The target was the DUF1904 family protein of Coprococcus catus, possibly a single domain of it.

Target sequence: MPFIRTTTNVNLAVDQEKRLRTGTAELVRDILNKDPIRMMTAYEGNIHLCRGGDDRRNVPTAFVECKFFGGGGYEVFEAFDKAMHELYRNVLSIQPQDLYIKYEVIYGWDEPAKIFKI

Starting nanobody, numbered sequentially along the chain: EVQLVESGGGLVQPGGSLRLSCAASGVTFSAIIMGWFRQAPGKGREFVATHSVIGGSYRTNYADSVKGRFTISRDNAGNSVYLQMNSLRAEDTAVYYCLFIFLTDSPDRAIRSYWGQGTQVTVSS

Structure prediction before any mutation:
């Protein structure tokens, strides 16, 4: 079950967020072999992000946190990482060096009641 | 409509070699990811190899189980991907699927992915 949070200084338009979440869902499904119906994404735009200690940076930048319960080998995360960089470059004009992605494999994960597991 | 066609599968003895090909038709642009996945009977689909393009550069990535034996490559136009499989083992027996991932300019979707229908590789004495 993936949780993917994006924090960015870009002002996210509705269509940009939609393109990010649908693109992320396809990558999770096809590269990571995980069911996107169990995926949650969160987007926080127009955030004051500092890079290199400068709080006035005007470079499109994002920090993405990916949490997975269980996972494939680290090799499949590398392919996912490259695709995510291209997605964010295409949608938000964030260059590869300005997109930071963190990957966490979570040992414990609490799911809602059986209603979501059926 | 984009279609992917795999070829090159077959029956081979342990230690043998095969070269898989996957050609995309109906495309006007290059994929950002071309890859190979495989699925053995009764098992989930597993990653084999990818060729990724990022910022004008490219990178290959392999599952640990195939490193040193398999080599992924692509043609110059970006319409075909290949998997050279050497030193084949019985555990390499599977249906091999190619995957292409494209960026789009659609307002609703930035990514389109396409799977081939699969090609059988059987390694048996």
């Amino acid at each position: 079950m993936p949780f993917i949070r994006t924090t960015t200084n870009v002002n996210l338009a509705v269509d940009q967020e939609k393109r990010l979440r649908t693109g992320t869902a396809e990558l999770v499904r096809d590269i990571l072999n995980k069911d996107p119906i169990r995926m949650m994404t969160a987007y926080e735009g127009n955030i004051h992000l500092c890079r290199g200690g400068d709080d006035r940076r005007n470079v499109p930048t994002a920090f993405v946190e990916c949490k997975f319960f269980g996972g494939g080998g680290y090799e499949v995360f590398e392919a996912f990482d490259k695709a995510m960089h291209e997605l964010y470059r295409n949608v938000l004009s964030i260059q590869p060096q300005d997109l930071y992605i963190k990957y966490e494999v979570i040992y414990g994960w609490d799911e809602p009641a059986k209603i979501f597991k059926i | 409509e984009v279609q992917l066609v795999e070829s090159g599968g077959g029956l081979v003895q342990p230690g043998g070699s095969l070269r898989l090909s996957c050609a995309a038709s109906g495309v006007t642009f290059s994929a950002i990811i071309m890859g190979w996945f495989r699925q053995a009977p009764g098992k989930g689909r597993e990653f084999v190899a990818t060729h990724s393009v990022i910022g004008g550069s490219y990178r290959t990535n392999y599952a640990d189980s195939v490193k040193g034996r398999f080599t992924i490559s692509r043609d110059n136009a970006g319409n075909s991907v290949y998997l050279q499989m050497n030193s084949l083992r019985a555990e390499d027996t599977a249906v091999y699927y190619c995957l292409f991932i494209f960026l789009t300019d659609s307002p609703d979707r930035a990514i389109r992915s396409y799977w081939g229908q699969g090609t059988q590789v059987t390694v048996s004495s």

Every structure and binding outcome described here was computed rather than measured.

## Trial 1: S113R

Against the starting design, the S113R variant was predicted to be a far weaker binder. In the binder's CDR3, S113 had hydrogen-bonded to target E26, R29 and D30. Arginine might seem suited to the two acids, but the variant could not be placed reliably, perhaps because its long side chain crowded the site.

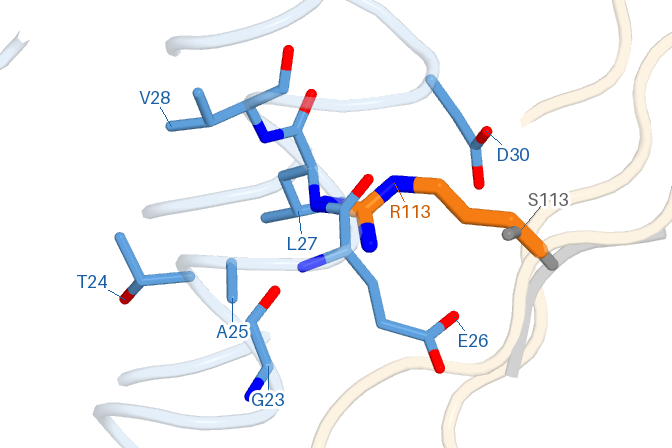
S113R overlaid on the earlier pose near target E26, L27 and D30, with the old side chain gray, the new one orange and target residues blue. The close-ups each come from a single predicted structure, whose polar contacts are dashed; the discussion ignores those that don't recur across predictions.

## Trial 2: I111V

The model estimated that I111V left binding about the same. In CDR3, isoleucine had rested against target G23, E26, L27 and L87, whereas valine reached only G23 and E26. Binder D108 also lost its salt bridge to target K18. These losses appeared tolerable, but the change was not kept.

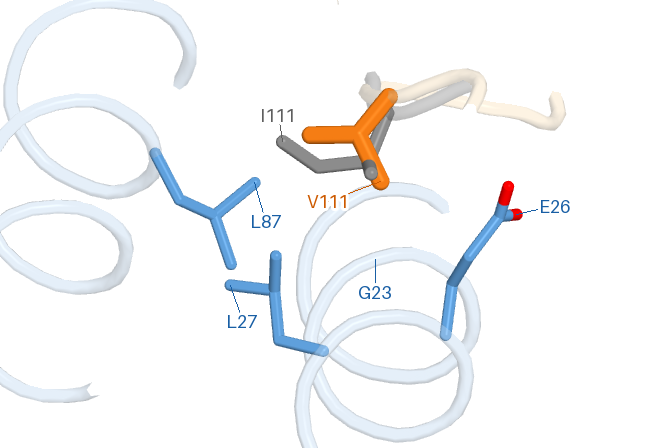
I111V with target G23, E26, L27 and L87.

## Trial 3: L99V

With L99V introduced, the predicted verdict was severe impairment. This CDR3 leucine had lain against target D30, and the variant had no dependable pose. The shorter, β-branched valine may have supported the base of the loop poorly.

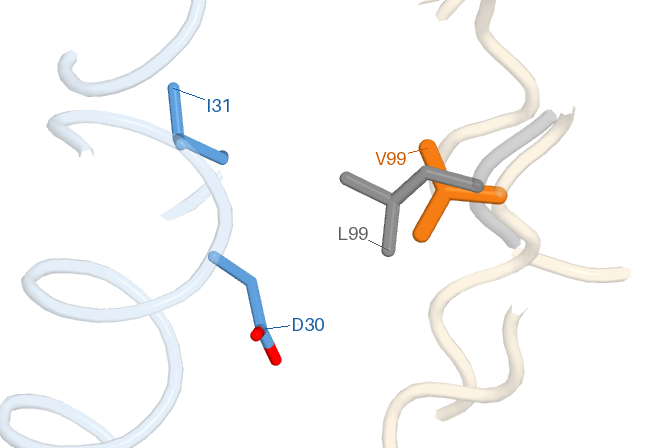
L99V with target D30 and I31.

## Trial 4: S113I

The S113I variant was probably a far weaker binder than the starting design, still the best so far. Isoleucine lacked the hydroxyl that serine had offered to target E26, R29 and D30, and no convincing complex emerged. Together with arginine, it suggested that the site needed a small polar group.

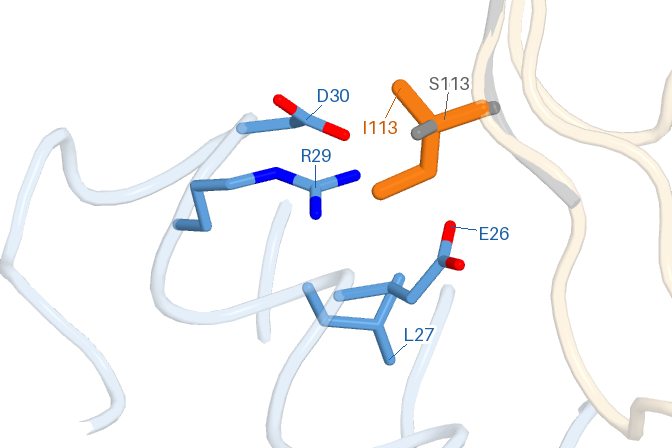
S113I overlaid on the earlier pose near target E26, L27, R29 and D30.

## Trial 5: I54S and R109A

The model estimated that I54S with R109A boosted binding. In CDR2, I54 had contacted target K82, H85, E86 and P96; serine stayed against K82 and hydrogen-bonded to E86. In CDR3, R109 had formed a salt bridge with target E26 but sat near the like charge of R29, while alanine only grazed R19 and T22.

Elsewhere, binder I32 met target A83, and framework R45 bonded to the backbone of target D30. Better polar pairing or relief of repulsion could have helped, though neither change was tested alone. Both were carried forward.

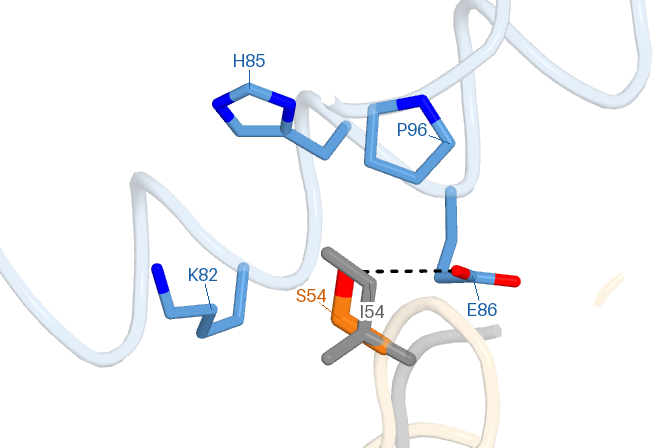
I54S with target K82, H85, E86 and P96.

## Trial 6: L103W and S113D

Introducing L103W and S113D brought a prediction of greatly impaired binding, with no trustworthy pose. In CDR3, L103 had leaned on target E86 and N90, and S113 had bonded to E26 and D30. Tryptophan may have been too bulky, or aspartate may have been repelled by the two acids.

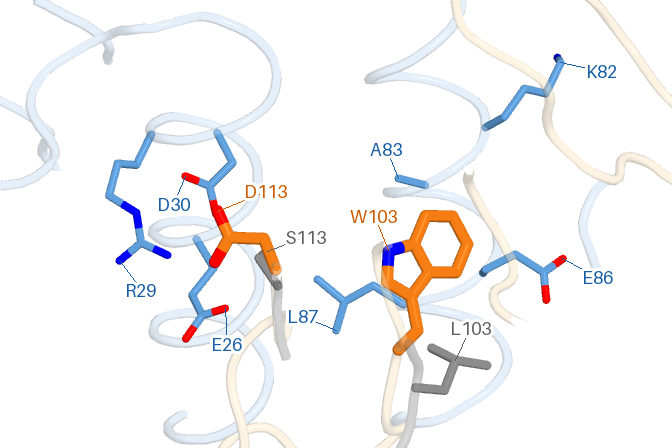
L103W and S113D overlaid on the earlier pose near target E26, D30, E86 and L87.

## Trial 7: P107S and A110G

Compared with the best design so far, the P107S and A110G variant was probably the stronger binder. At CDR3 position 107, proline and serine alike only brushed target D15 and R19. A110 had pressed against R19, whereas glycine made a backbone hydrogen bond to target N90.

Framework R45 gained a bond to target N33, and N61 to E75 and E78, although the binder's I32 left target A83 and its D108 lost the salt bridge to K18. A more flexible loop may have settled closer, but the credit could not be divided. Both changes were kept.

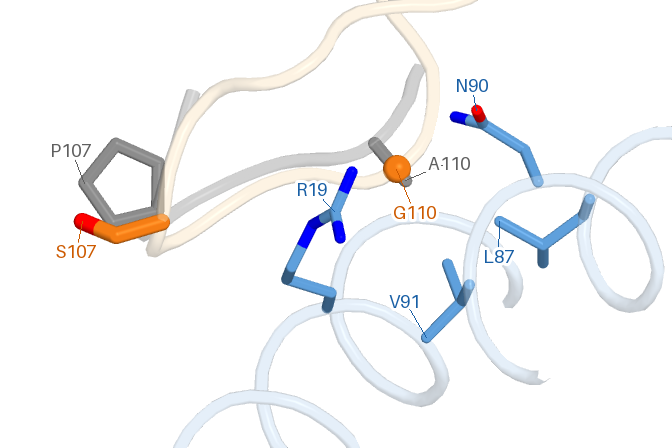
A110G and P107S with target R19, L87, N90 and V91.

## Trial 8: D105E and S113D

The model estimated that D105E with S113D sharply diminished binding, and it found no reliable pose. In CDR3, D105 had made only glancing contact with target R19 and N90, while S113 had bonded to E26 and D30. As the change shared with trial 6, S113D was the likelier cause, though it was never isolated.

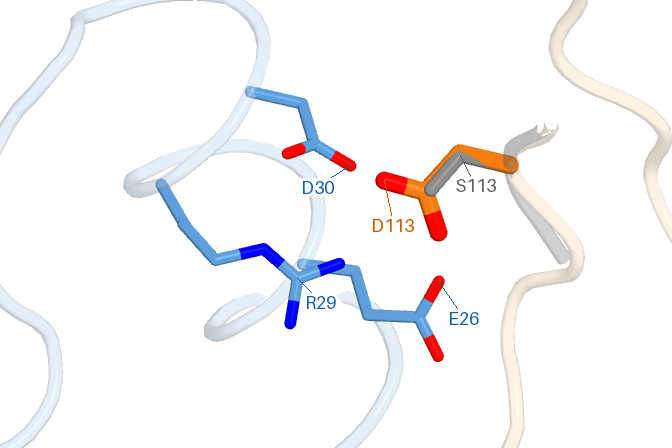
S113D overlaid on the earlier pose near target E26, R29 and D30.

## Trial 9: I33L

For I33L, the computed verdict was improvement. The CDR1 isoleucine had touched target A83, and leucine lay against target I31 instead. Since the two side chains are equal in size, the benefit plausibly came from a shape better suited to this nonpolar surface. The change was carried forward.

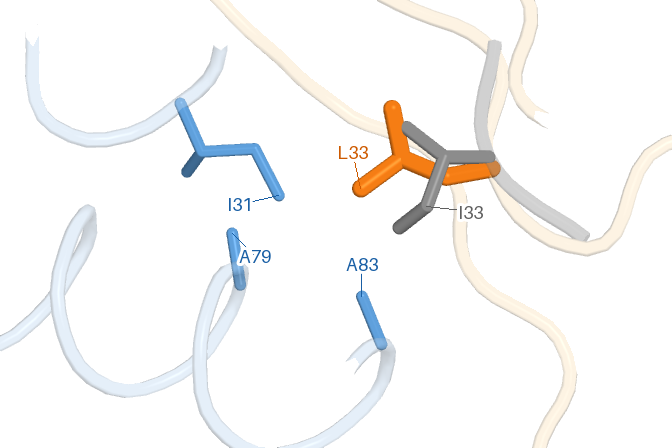
I33L with target I31, A79 and A83.

## Trial 10: L33T and G110Q

The variant with L33T and G110Q was expected to bind far more weakly than the best design so far, and its pose was uncertain. Binder L33 had contacted target I31, and the G110 backbone had bonded to target N90 and the backbone of R19. Threonine offered less nonpolar surface and glutamine added bulk at a close approach, so either could have been responsible.

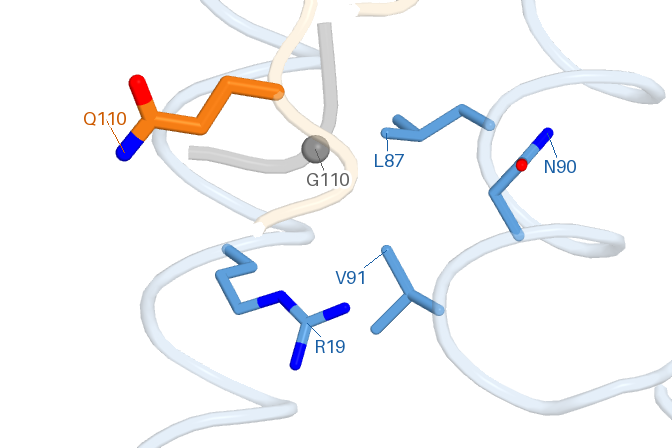
G110Q with target R19, L87, N90 and V91.

## Trial 11: R112K

By the model's estimate, R112K made little difference to binding. Both side chains at this CDR3 position carried a positive charge and scarcely reached target E26, so there was apparently little to gain or lose. Arginine was retained.

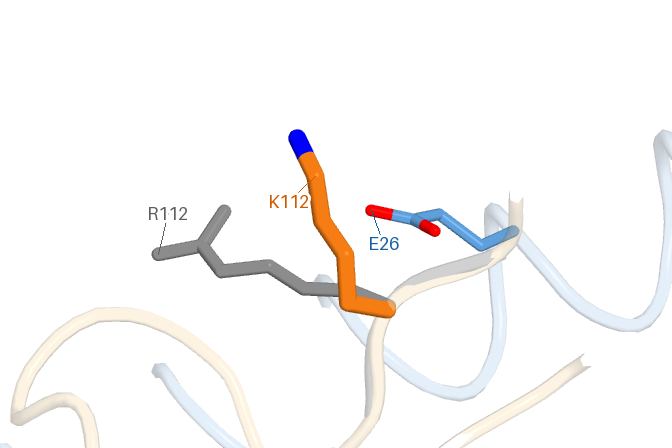
R112K with target E26.

## Trial 12: I32V and I101V

With I32V and I101V introduced, the prediction was essentially no change. In CDR1, valine kept the contact with target E86. In CDR3, I101 had nestled against target L27 and I31, but valine only skimmed L27.

Binder L33 shifted from target I31 to A79, I111 left E26, and S113 lost its bond to R29. Meanwhile binder A109 met target T22 and R112 formed a salt bridge with E26, perhaps offsetting the losses. Neither change was kept.

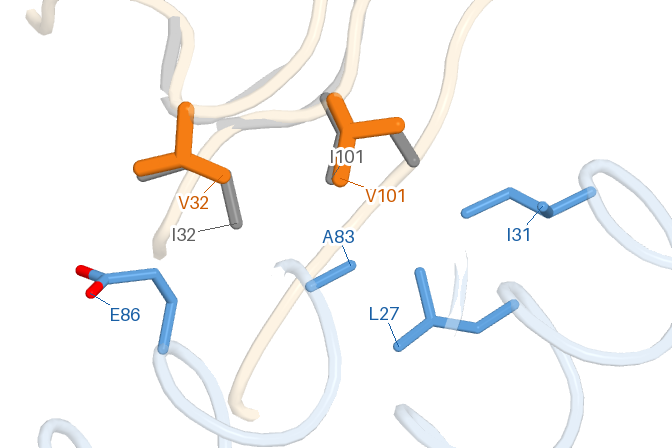
I32V and I101V with target L27, I31, A83 and E86.

## Trial 13: L33M and I111K

Against the best design so far, the L33M and I111K variant was probably much the weaker binder, and no credible complex was found. Binder L33 had contacted target I31, and I111 had covered G23, E26, L27 and L87. Burying a charge beside two leucines seemed the likelier problem, but a contribution from methionine could not be excluded.

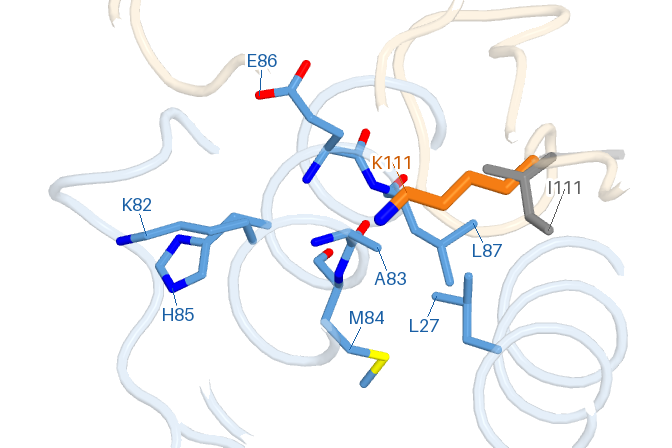
I111K overlaid on the earlier pose near target L27, A83, E86 and L87.

## Trial 14: G110R

The model estimated that G110R greatly diminished binding. Arginine lost the glycine's backbone bonds to target R19 and N90 and made only slight contact with T22. Binder T104 also lost its bond to R19, and S54 came away from E86. Since alanine had been tolerated here, a large side chain probably pushed CDR3 out of place, possibly aided by repulsion from R19.

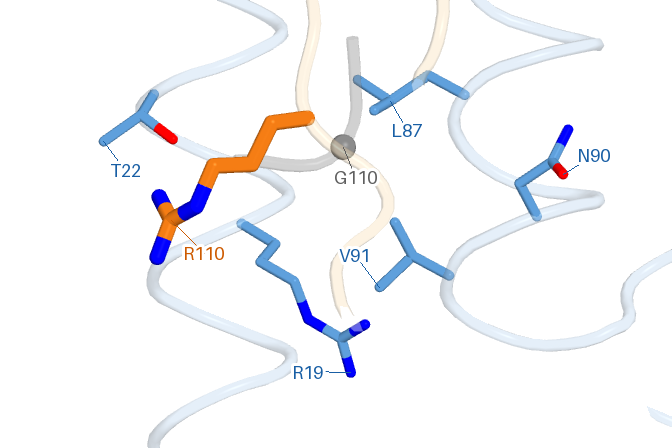
G110R with target R19, T22, L87, N90 and V91.

## Trial 15: L103I

The computed verdict on L103I was little or no change. Leucine had touched target E86 and N90, while isoleucine touched only N90, and framework R45 no longer rested on target N33. These contacts appeared dispensable, but leucine stayed.

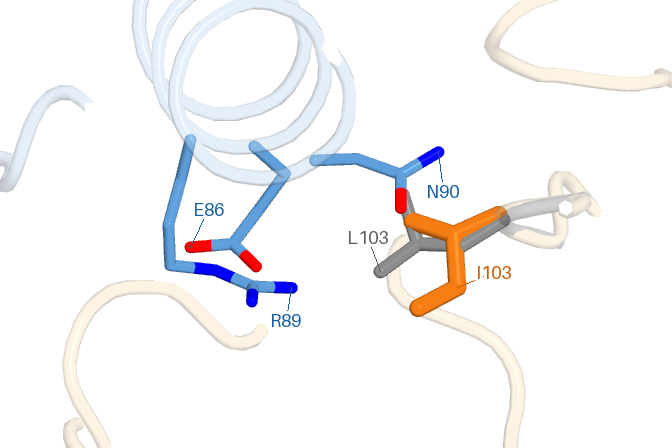
L103I with target E86, R89 and N90.

## Trial 16: G55K and L103V

The G55K and L103V variant was probably a weaker binder than the best design so far. In CDR2, the G55 backbone had bonded to target E86; lysine lay against P96 instead, and neighbouring S54 fitted less closely against E86. Valine at 103 kept only target N90. Binder L33 also moved from target I31 to A79, and R45 loosened from N33.

Isoleucine at 103 had shed the same E86 contact without evident cost, which pointed toward G55K, although valine was not tested alone. Both changes were dropped.

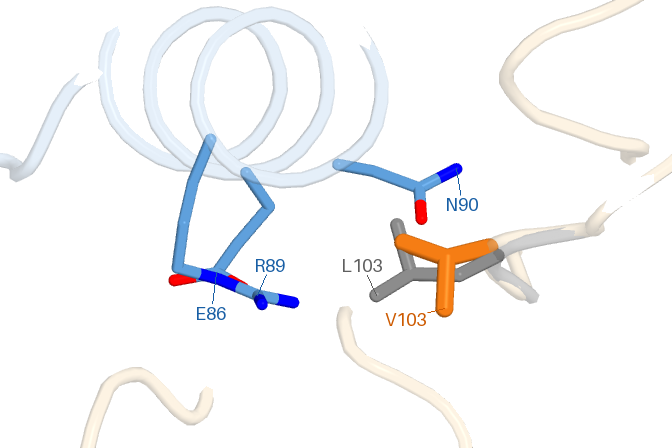
L103V with target E86, R89 and N90.

## What the target wanted from a binder

The best design overall came from trial 9 and carried I33L, I54S, P107S, R109A and A110G. It was predicted to bind far better than the starting nanobody, with a confidently modelled interface.

Final sequence: EVQLVESGGGLVQPGGSLRLSCAASGVTFSAILMGWFRQAPGKGREFVATHSVSGGSYRTNYADSVKGRFTISRDNAGNSVYLQMNSLRAEDTAVYYCLFIFLTDSSDAGIRSYWGQGTQVTVSS

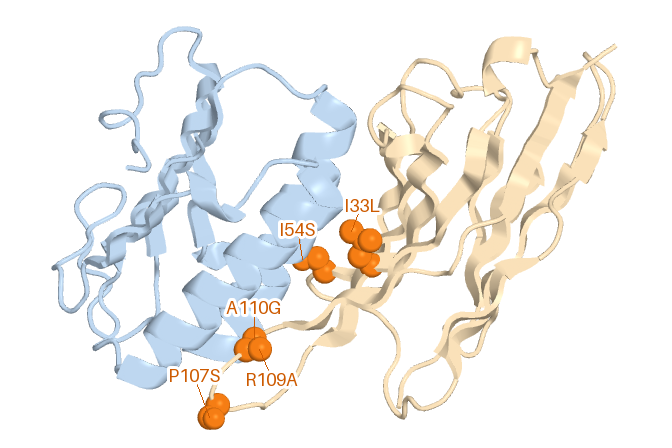
The final complex, with the target pale blue, the binder pale orange and the side chains that differ from the start as orange spheres.

The predictions favored a CDR3 lying close to the target's helices. Serine at binder position 113 suited target E26, R29 and D30, while glycine at 110 accompanied backbone bonds to R19 and N90. Leucine was preferred to valine at 99 and to isoleucine at 33. Aliphatic side chains suited 101 and 111, facing target L27, I31 and L87, and valine was tolerated at both.

In CDR2, the favored design held target E86 through S54 and the G55 backbone, and E78 through R59. Framework R45, F47, N61, K67 and W115 extended the interface across target R29, D30, N33, E75, V76 and E78, though none was varied.

The predictions argued most directly against large side chains at binder positions 110 and 113 and against valine at 99. Paired changes also cast doubt on an acid at 113, lysine at 55 or 111, threonine at 33 and tryptophan at 103.